Researcher: The target is a DNA base-flipping protein from Enterobacterales: MSPSENRHSNQDEHQKPDYTTEQNTPPVADSFRQRVFHVVAAIPYGQVATYGDIAQLIGSPRAARQVGGVLKRLPEGSALPWHRVINRHGEISLTGNDYFRQKKALVAEGICVDAAGRINLQQYRWQYS

The starting design is a 63-residue minibinder: MSIEEKIEEVKKYLVFLIVRIAKGEGDPEENEERYNKADKLDIFLYEEDYKEKIRKGLIKANQ

Here is the predicted structure of the unmutated complex.
């Protein structure tokens, strides 16, 4: 096999990677979380996408729940337009104060949210191509 | 091209690469390398845009 297989027992496998966030840079993310961020960041102003739309675009079509989890863990005041992401029924899935914060952000972009909390997906859904 | 326009172009390119990788189109190693380079460029442009807006006093109104 390897003539010098042992580069000594202190091979990198024994050390945990250093993944601390550097100043002035975004936190390092795994590839799934990072892809969610890039796709969500690209949803145009005044348009929406479903959790499933994002999951499909990143190649994990059954991962809509995981997309929701990534977005739920965003810090307060994040600049990511998470408010443009809604459920497959065209509804804001958040409750309480979070529901009203998302609704307010959508309305500020000219997106109609009806009295039942529904958004017309045929009108506002991002048509990626 | 403004920094904001460059950021928009890089965002579009990143989504293009994400979708291409997910479909298995092209050379997977080349596409991952392009993705990594574009991701680093996105971070760089975001930082430059942020610094410029702070210097101009604009970012406090946008955060």
């Amino acid at each position: 096999m390897s003539p010098s297989e042992n580069r000594h027992s202190n091979q990198d496998e024994h050390q945990k990677p250093d993944y601390t966030t550097e100043q002035n840079t975004p936190p390092v993310a795994d590839s799934f979380r990072q892809r969610v961020f890039h796709v969500v960041a690209a949803i145009p102003y005044g348009q929406v996408a479903t959790y499933g739309d994002i999951a499909q675009l990143i190649g994990s079509p059954r991962a809509a729940r995981q997309v929701g989890g990534v977005l739920k863990r965003l810090p307060e005041g994040s600049a990511l337009p998470w408010h443009r992401v809604i459920n497959r029924h065209g509804e804001i899935s958040l409750t309480g104060n979070d529901y009203f914060r998302q609704k307010k952000a959508l309305v500020a972009e000219g997106i109609c949210v009806d009295a039942a909390g529904r958004i017309n997906l045929q009108q506002y859904r991002w048509q990626y191509s | 091209m403004s920094i904001e326009e460059k950021i928009e172009e890089v965002k579009k390119y990143l989504v293009f690469l994400i979708v291409r990788i997910a479909k298995g189109e092209g050379d997977p190693e080349e596409n991952e390398e392009r993705y990594n380079k574009a991701d680093k460029l996105d971070i760089f442009l975001y930082e430059e845009d942020y610094k410029e807006k702070i210097r101009k006093g604009l970012i406090k109104a946008n955060q």

Where do they meet?

Modeller: On a mostly helical patch of the target. The binder's first helix lies against target Arg35, His38, Val39, Ala41, Leu57, Ile58 and Tyr128, while its second makes polar contacts with target Gln34, Arg35 and His38. All structures and binding effects here are computed, not measured.

Researcher: Each step alters the best design so far. Binder Ile21, in the first helix, has no stable target contact. Is Ile21Gly predicted to weaken binding?

Modeller: Yes, greatly. The variant has no reliable placement on the target. Lost contacts don't explain this, but glycine may destabilize the helix.

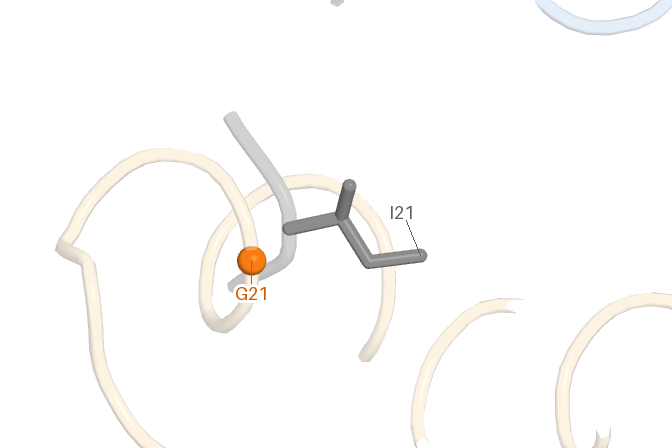
Ile21Gly overlaid on the earlier pose, with the old side chain gray, the new residue orange, and no target residue near enough to appear in blue. Only one of the repeated predictions is pictured each time, with dashes for its possible hydrogen bonds; some don't hold up in repeat predictions, and the text doesn't count them.

Researcher: Binder Glu32, in the second helix, forms a salt bridge with target Arg35. Is the Glu32Trp variant expected to bind worse?

Modeller: Yes, far worse. Its position becomes uncertain, plausibly because a bulky neutral ring cannot replace the charge pairing.

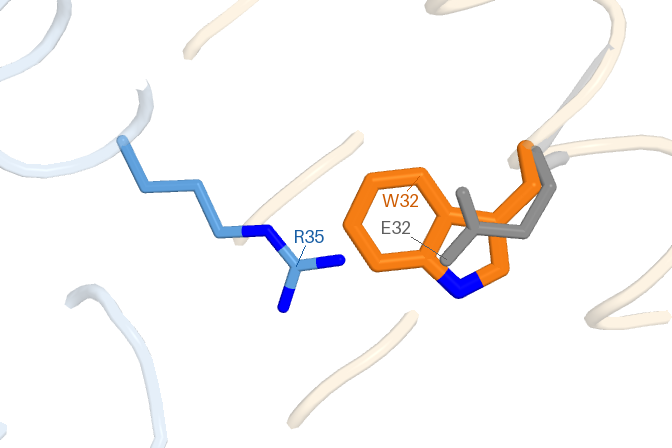
Glu32Trp overlaid on the earlier pose, beside target Arg35.

Researcher: Binder Val15, in the first helix, rests against target Val39 and Tyr128. Weaker or stronger in the predictions: the binder with Val15Phe?

Modeller: Much weaker, with no convincing docking. Phenylalanine is probably too large for the space valine fills.

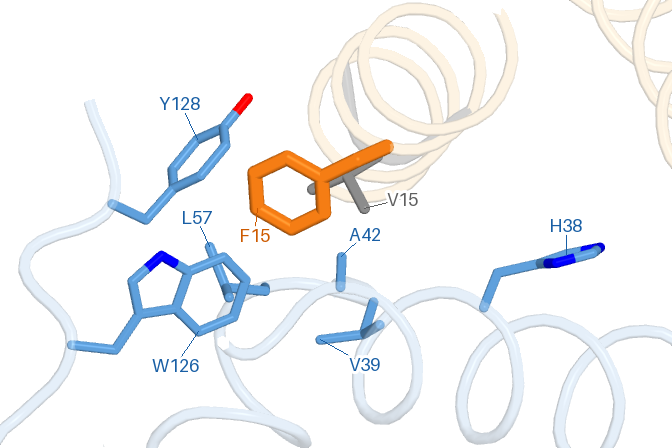
Val15Phe overlaid on the earlier pose, among target Val39, Ala42, Trp126 and Tyr128.

Researcher: On that same helix, Lys11 touches target Ala41. Does Lys11Arg weaken modelled binding?

Modeller: Yes, sharply, and no clear binding mode remains. The charge is preserved, so arginine's broader tip may be the problem.

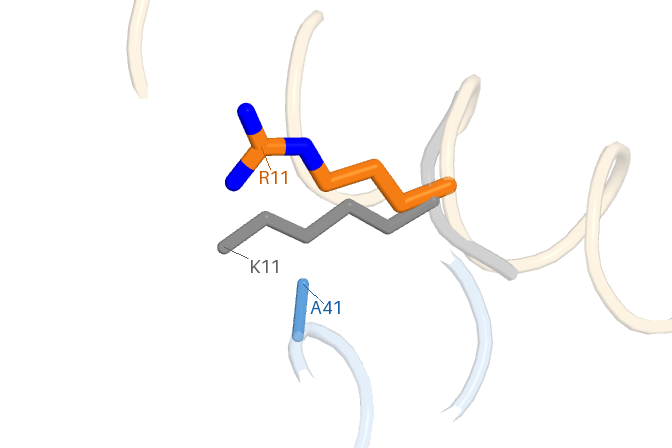
Lys11Arg overlaid on the earlier pose, beside target Ala41.

Researcher: Binder Val19, further along, meets target Leu57 and Tyr128. Should we expect the Val19Met variant to bind worse?

Modeller: Yes, worse, though the drop is less severe. Its placement is unreliable; long, flexible methionine may fit less neatly than compact valine.

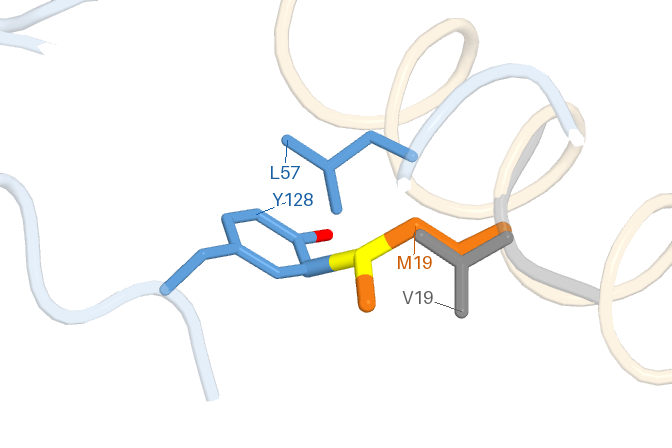
Val19Met with target Leu57 and Tyr128.

Researcher: Back to binder Lys11, against target Ala41. Is predicted binding weaker or stronger with Lys11Val?

Modeller: Far weaker, without a dependable pose. Valine may lack the necessary reach, and it is less favorable in helices.

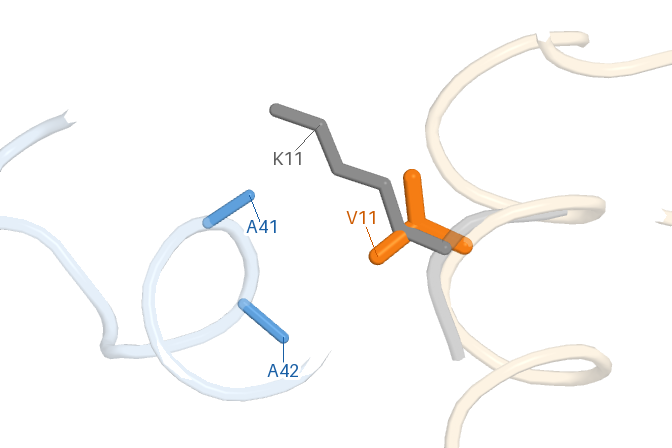
Lys11Val overlaid on the earlier pose, near target Ala41 and Ala42.

Researcher: Does Lys11Leu, at that same contact with target Ala41, weaken computed binding?

Modeller: Yes, greatly, and the docking is again uncertain. Leucine suits helices, which suggests that lysine's slender shape or terminal amine matters.

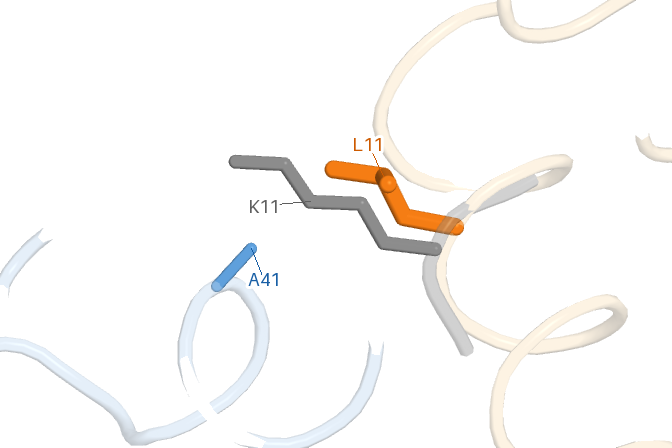
Lys11Leu overlaid on the earlier pose, beside target Ala41.

Researcher: Val15Gly removes the binder side chain touching target Val39 and Tyr128. Is this variant predicted to bind worse?

Modeller: Yes, much worse, with no trustworthy placement. Glycine probably leaves a cavity and loosens the helix. Together with phenylalanine, it suggests a narrow size tolerance.

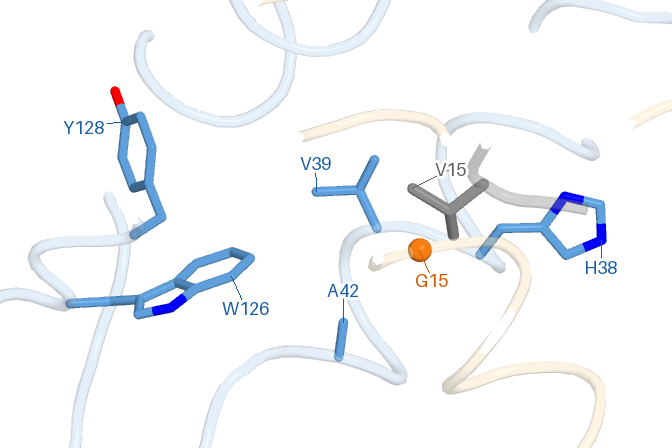
Val15Gly among target Val39, Ala42, Trp126 and Tyr128.

Researcher: We still have the starting design, whose second-helix Ile43 makes no lasting target contact. Weaker or stronger in the model: Ile43Tyr?

Modeller: Stronger, so this swap is carried forward. The binder repositions, and Tyr43 lies against target Tyr19. The larger aromatic side chain may reach surface that isoleucine cannot.

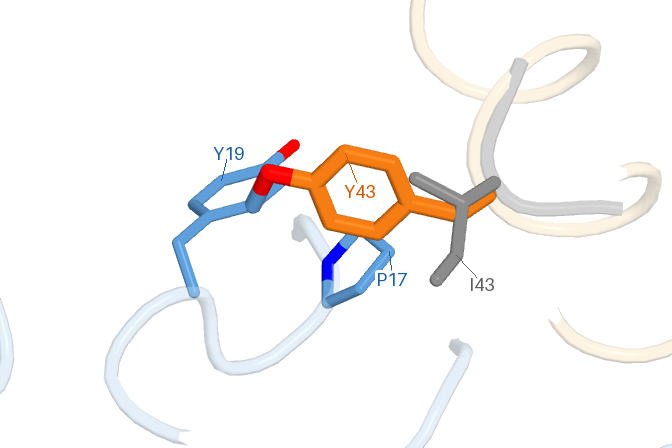
Ile43Tyr near target Pro17 and Tyr19, with the old binder overlaid on the new pose.

Researcher: Binder Leu14, in the first helix, leans on target His38. Does Leu14Ser weaken predicted binding?

Modeller: Yes, severely. The complex is poorly defined, probably because small, polar serine cannot cover the histidine ring as leucine does.

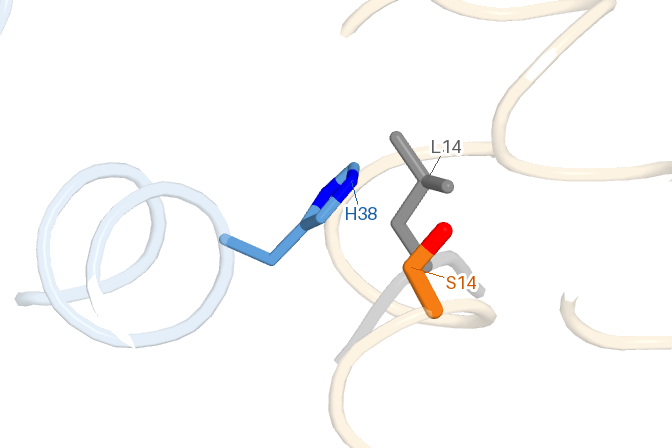
Leu14Ser beside target His38.

Researcher: Binder Ile18, one turn along, nestles among target Arg35, His38, Val39 and Ile58. Is the Ile18Glu variant expected to bind worse?

Modeller: Yes, far worse, with no credible docking. Burying a polar group here probably costs more than pairing with the arginine could repay.

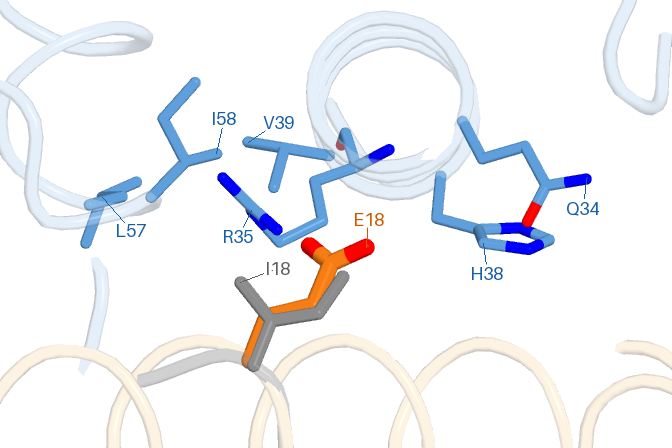
Ile18Glu overlaid on the earlier pose, among target Arg35, His38, Val39 and Ile58.

Researcher: Binder Asp42, in the second helix, grazes target His38. Is modelled binding weaker or stronger with Asp42Leu?

Modeller: Much stronger, and it joins Ile43Tyr in the best design so far. The pose changes, yet Leu42 also only grazes His38, so that contact doesn't explain the gain. Leucine may stabilize the helix or avoid the cost of partly burying a charge.

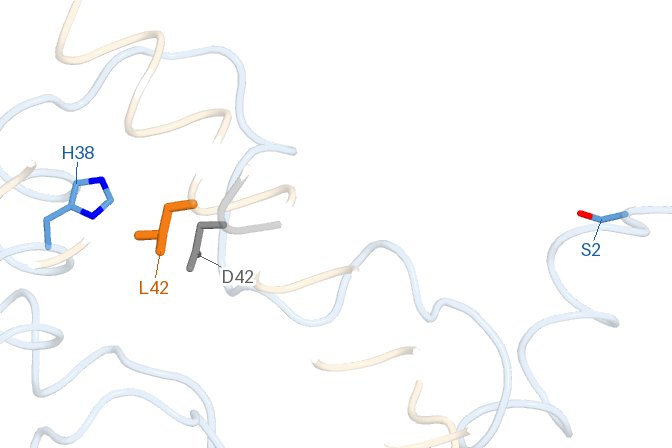
Asp42Leu with target Ser2 and His38.

Researcher: Binder Lys11 now touches target Ala41 and hydrogen-bonds to its backbone. Is Lys11Trp predicted to weaken binding?

Modeller: Yes, greatly, leaving no reliable arrangement. A rigid ring probably cannot reproduce lysine's fit and hydrogen-bond geometry.

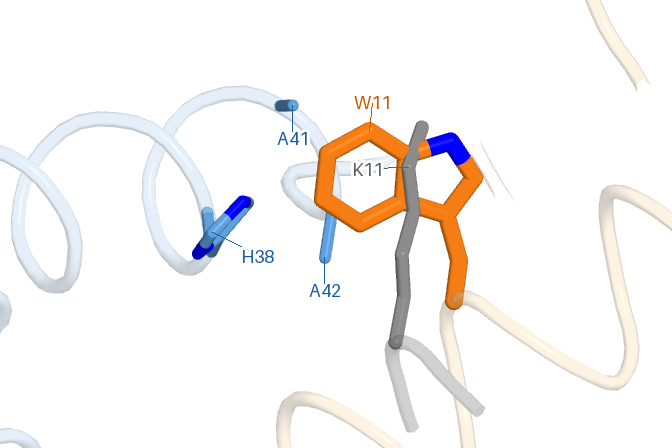
Lys11Trp near target His38, Ala41 and Ala42.

Researcher: Gln63, in the binder's terminal loop, brushes target Gln15. Should we expect the Gln63Ile variant to bind worse?

Modeller: No, about equally, and the swap isn't kept. The binder shifts and Ile63 finds no consistent partner, suggesting the original contact contributes little.

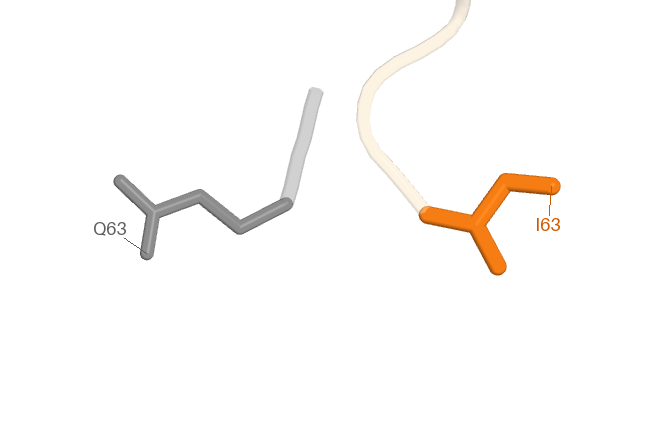
Gln63Ile, with the old binder overlaid on the new pose and no target residue close enough to draw.

Researcher: Binder Lys51, in the second helix, has no regular target partner. Weaker or stronger in the predictions: Lys51His?

Modeller: Neither, so lysine stays. His51 also lacks a partner. Binder Asn62 gains packing against target Gln15 and a hydrogen bond to its backbone, but these contacts near the chain's end apparently add little.

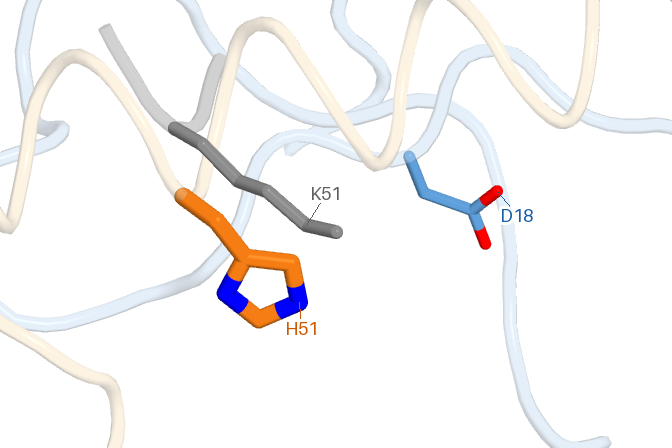
Lys51His with target Asp18.

Researcher: Binder Tyr43 now only skims target Gln23. Does Tyr43Leu weaken computed binding?

Modeller: No, binding looks unaffected, and tyrosine is retained. Leu43 lightly touches target Thr20. With binder Leu42 present, an aromatic ring here seems unnecessary.

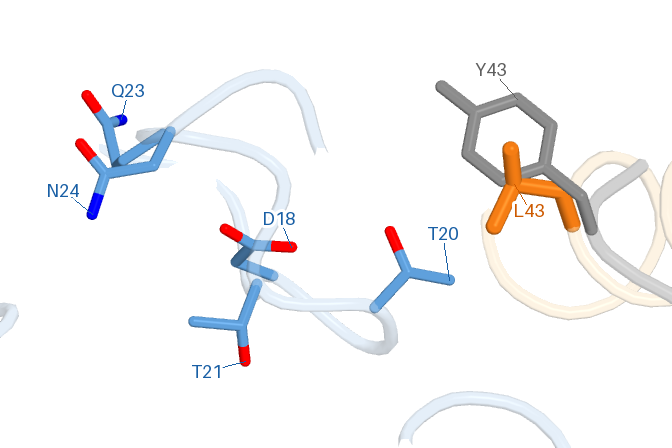
Tyr43Leu near target Thr20, Thr21 and Gln23.

Researcher: Back to binder Ile18, which still contacts target Arg35, His38, Val39 and Ile58. Is the Ile18Gln variant predicted to bind worse?

Modeller: Yes, far worse, with no dependable placement. Neutral glutamine fares badly just as glutamate does, suggesting this position needs a hydrophobic side chain.

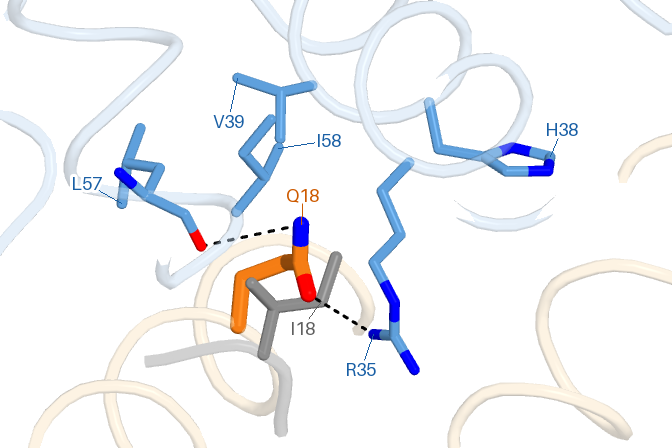
Ile18Gln among target Arg35, His38, Val39, Leu57 and Ile58.

Researcher: Binder Glu47, in the second helix, makes no persistent target contact. Is predicted binding weaker or stronger with Glu47Tyr?

Modeller: Neither, so glutamate stays. The pose moves, but tyrosine finds no lasting contact either, which may be why it matters so little.

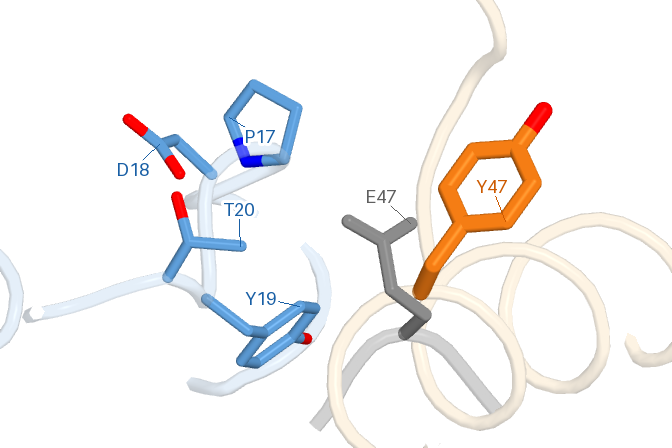
Glu47Tyr near target Pro17, Asp18, Tyr19 and Thr20.

Researcher: What is the best design overall?

Modeller: Asp42Leu/Ile43Tyr, predicted to bind far better than the start, with a confidently modelled interface: MSIEEKIEEVKKYLVFLIVRIAKGEGDPEENEERYNKADKLLYFLYEEDYKEKIRKGLIKANQ

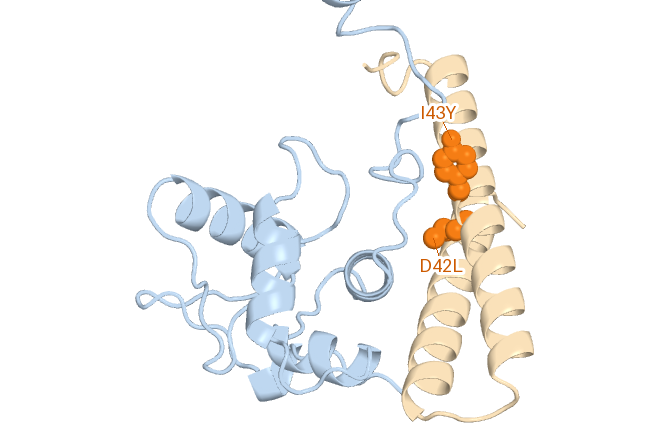
The final complex, with the target pale blue, the binder pale orange, and the Asp42Leu/Ile43Tyr side chains as orange spheres.

Researcher: What does this target want from a binder?

Modeller: The predictions favor a closely fitted hydrophobic face on the binder's first helix: Leu14 on target His38, Ile18 among target Arg35, His38, Val39 and Ile58, and compact Val15 and Val19 beside target Tyr128. Binder Lys11, hydrogen-bonded to the backbone of target Ala41, outperforms every replacement tried.

On the binder's second helix, Tyr35 and Asp39 hydrogen-bond to target Gln34 and His38 respectively, and Tyr50 rests on target Pro17, though no swap tests them. The predictions prefer leucine to aspartate at binder position 42, with tyrosine or leucine at 43.

They argue against glycine in the first helix, polar residues at binder positions 14 and 18, and larger side chains at 15 and 19. Tryptophan at 32 is also disfavored in the starting design, although the salt bridge it removes is not among the final contacts.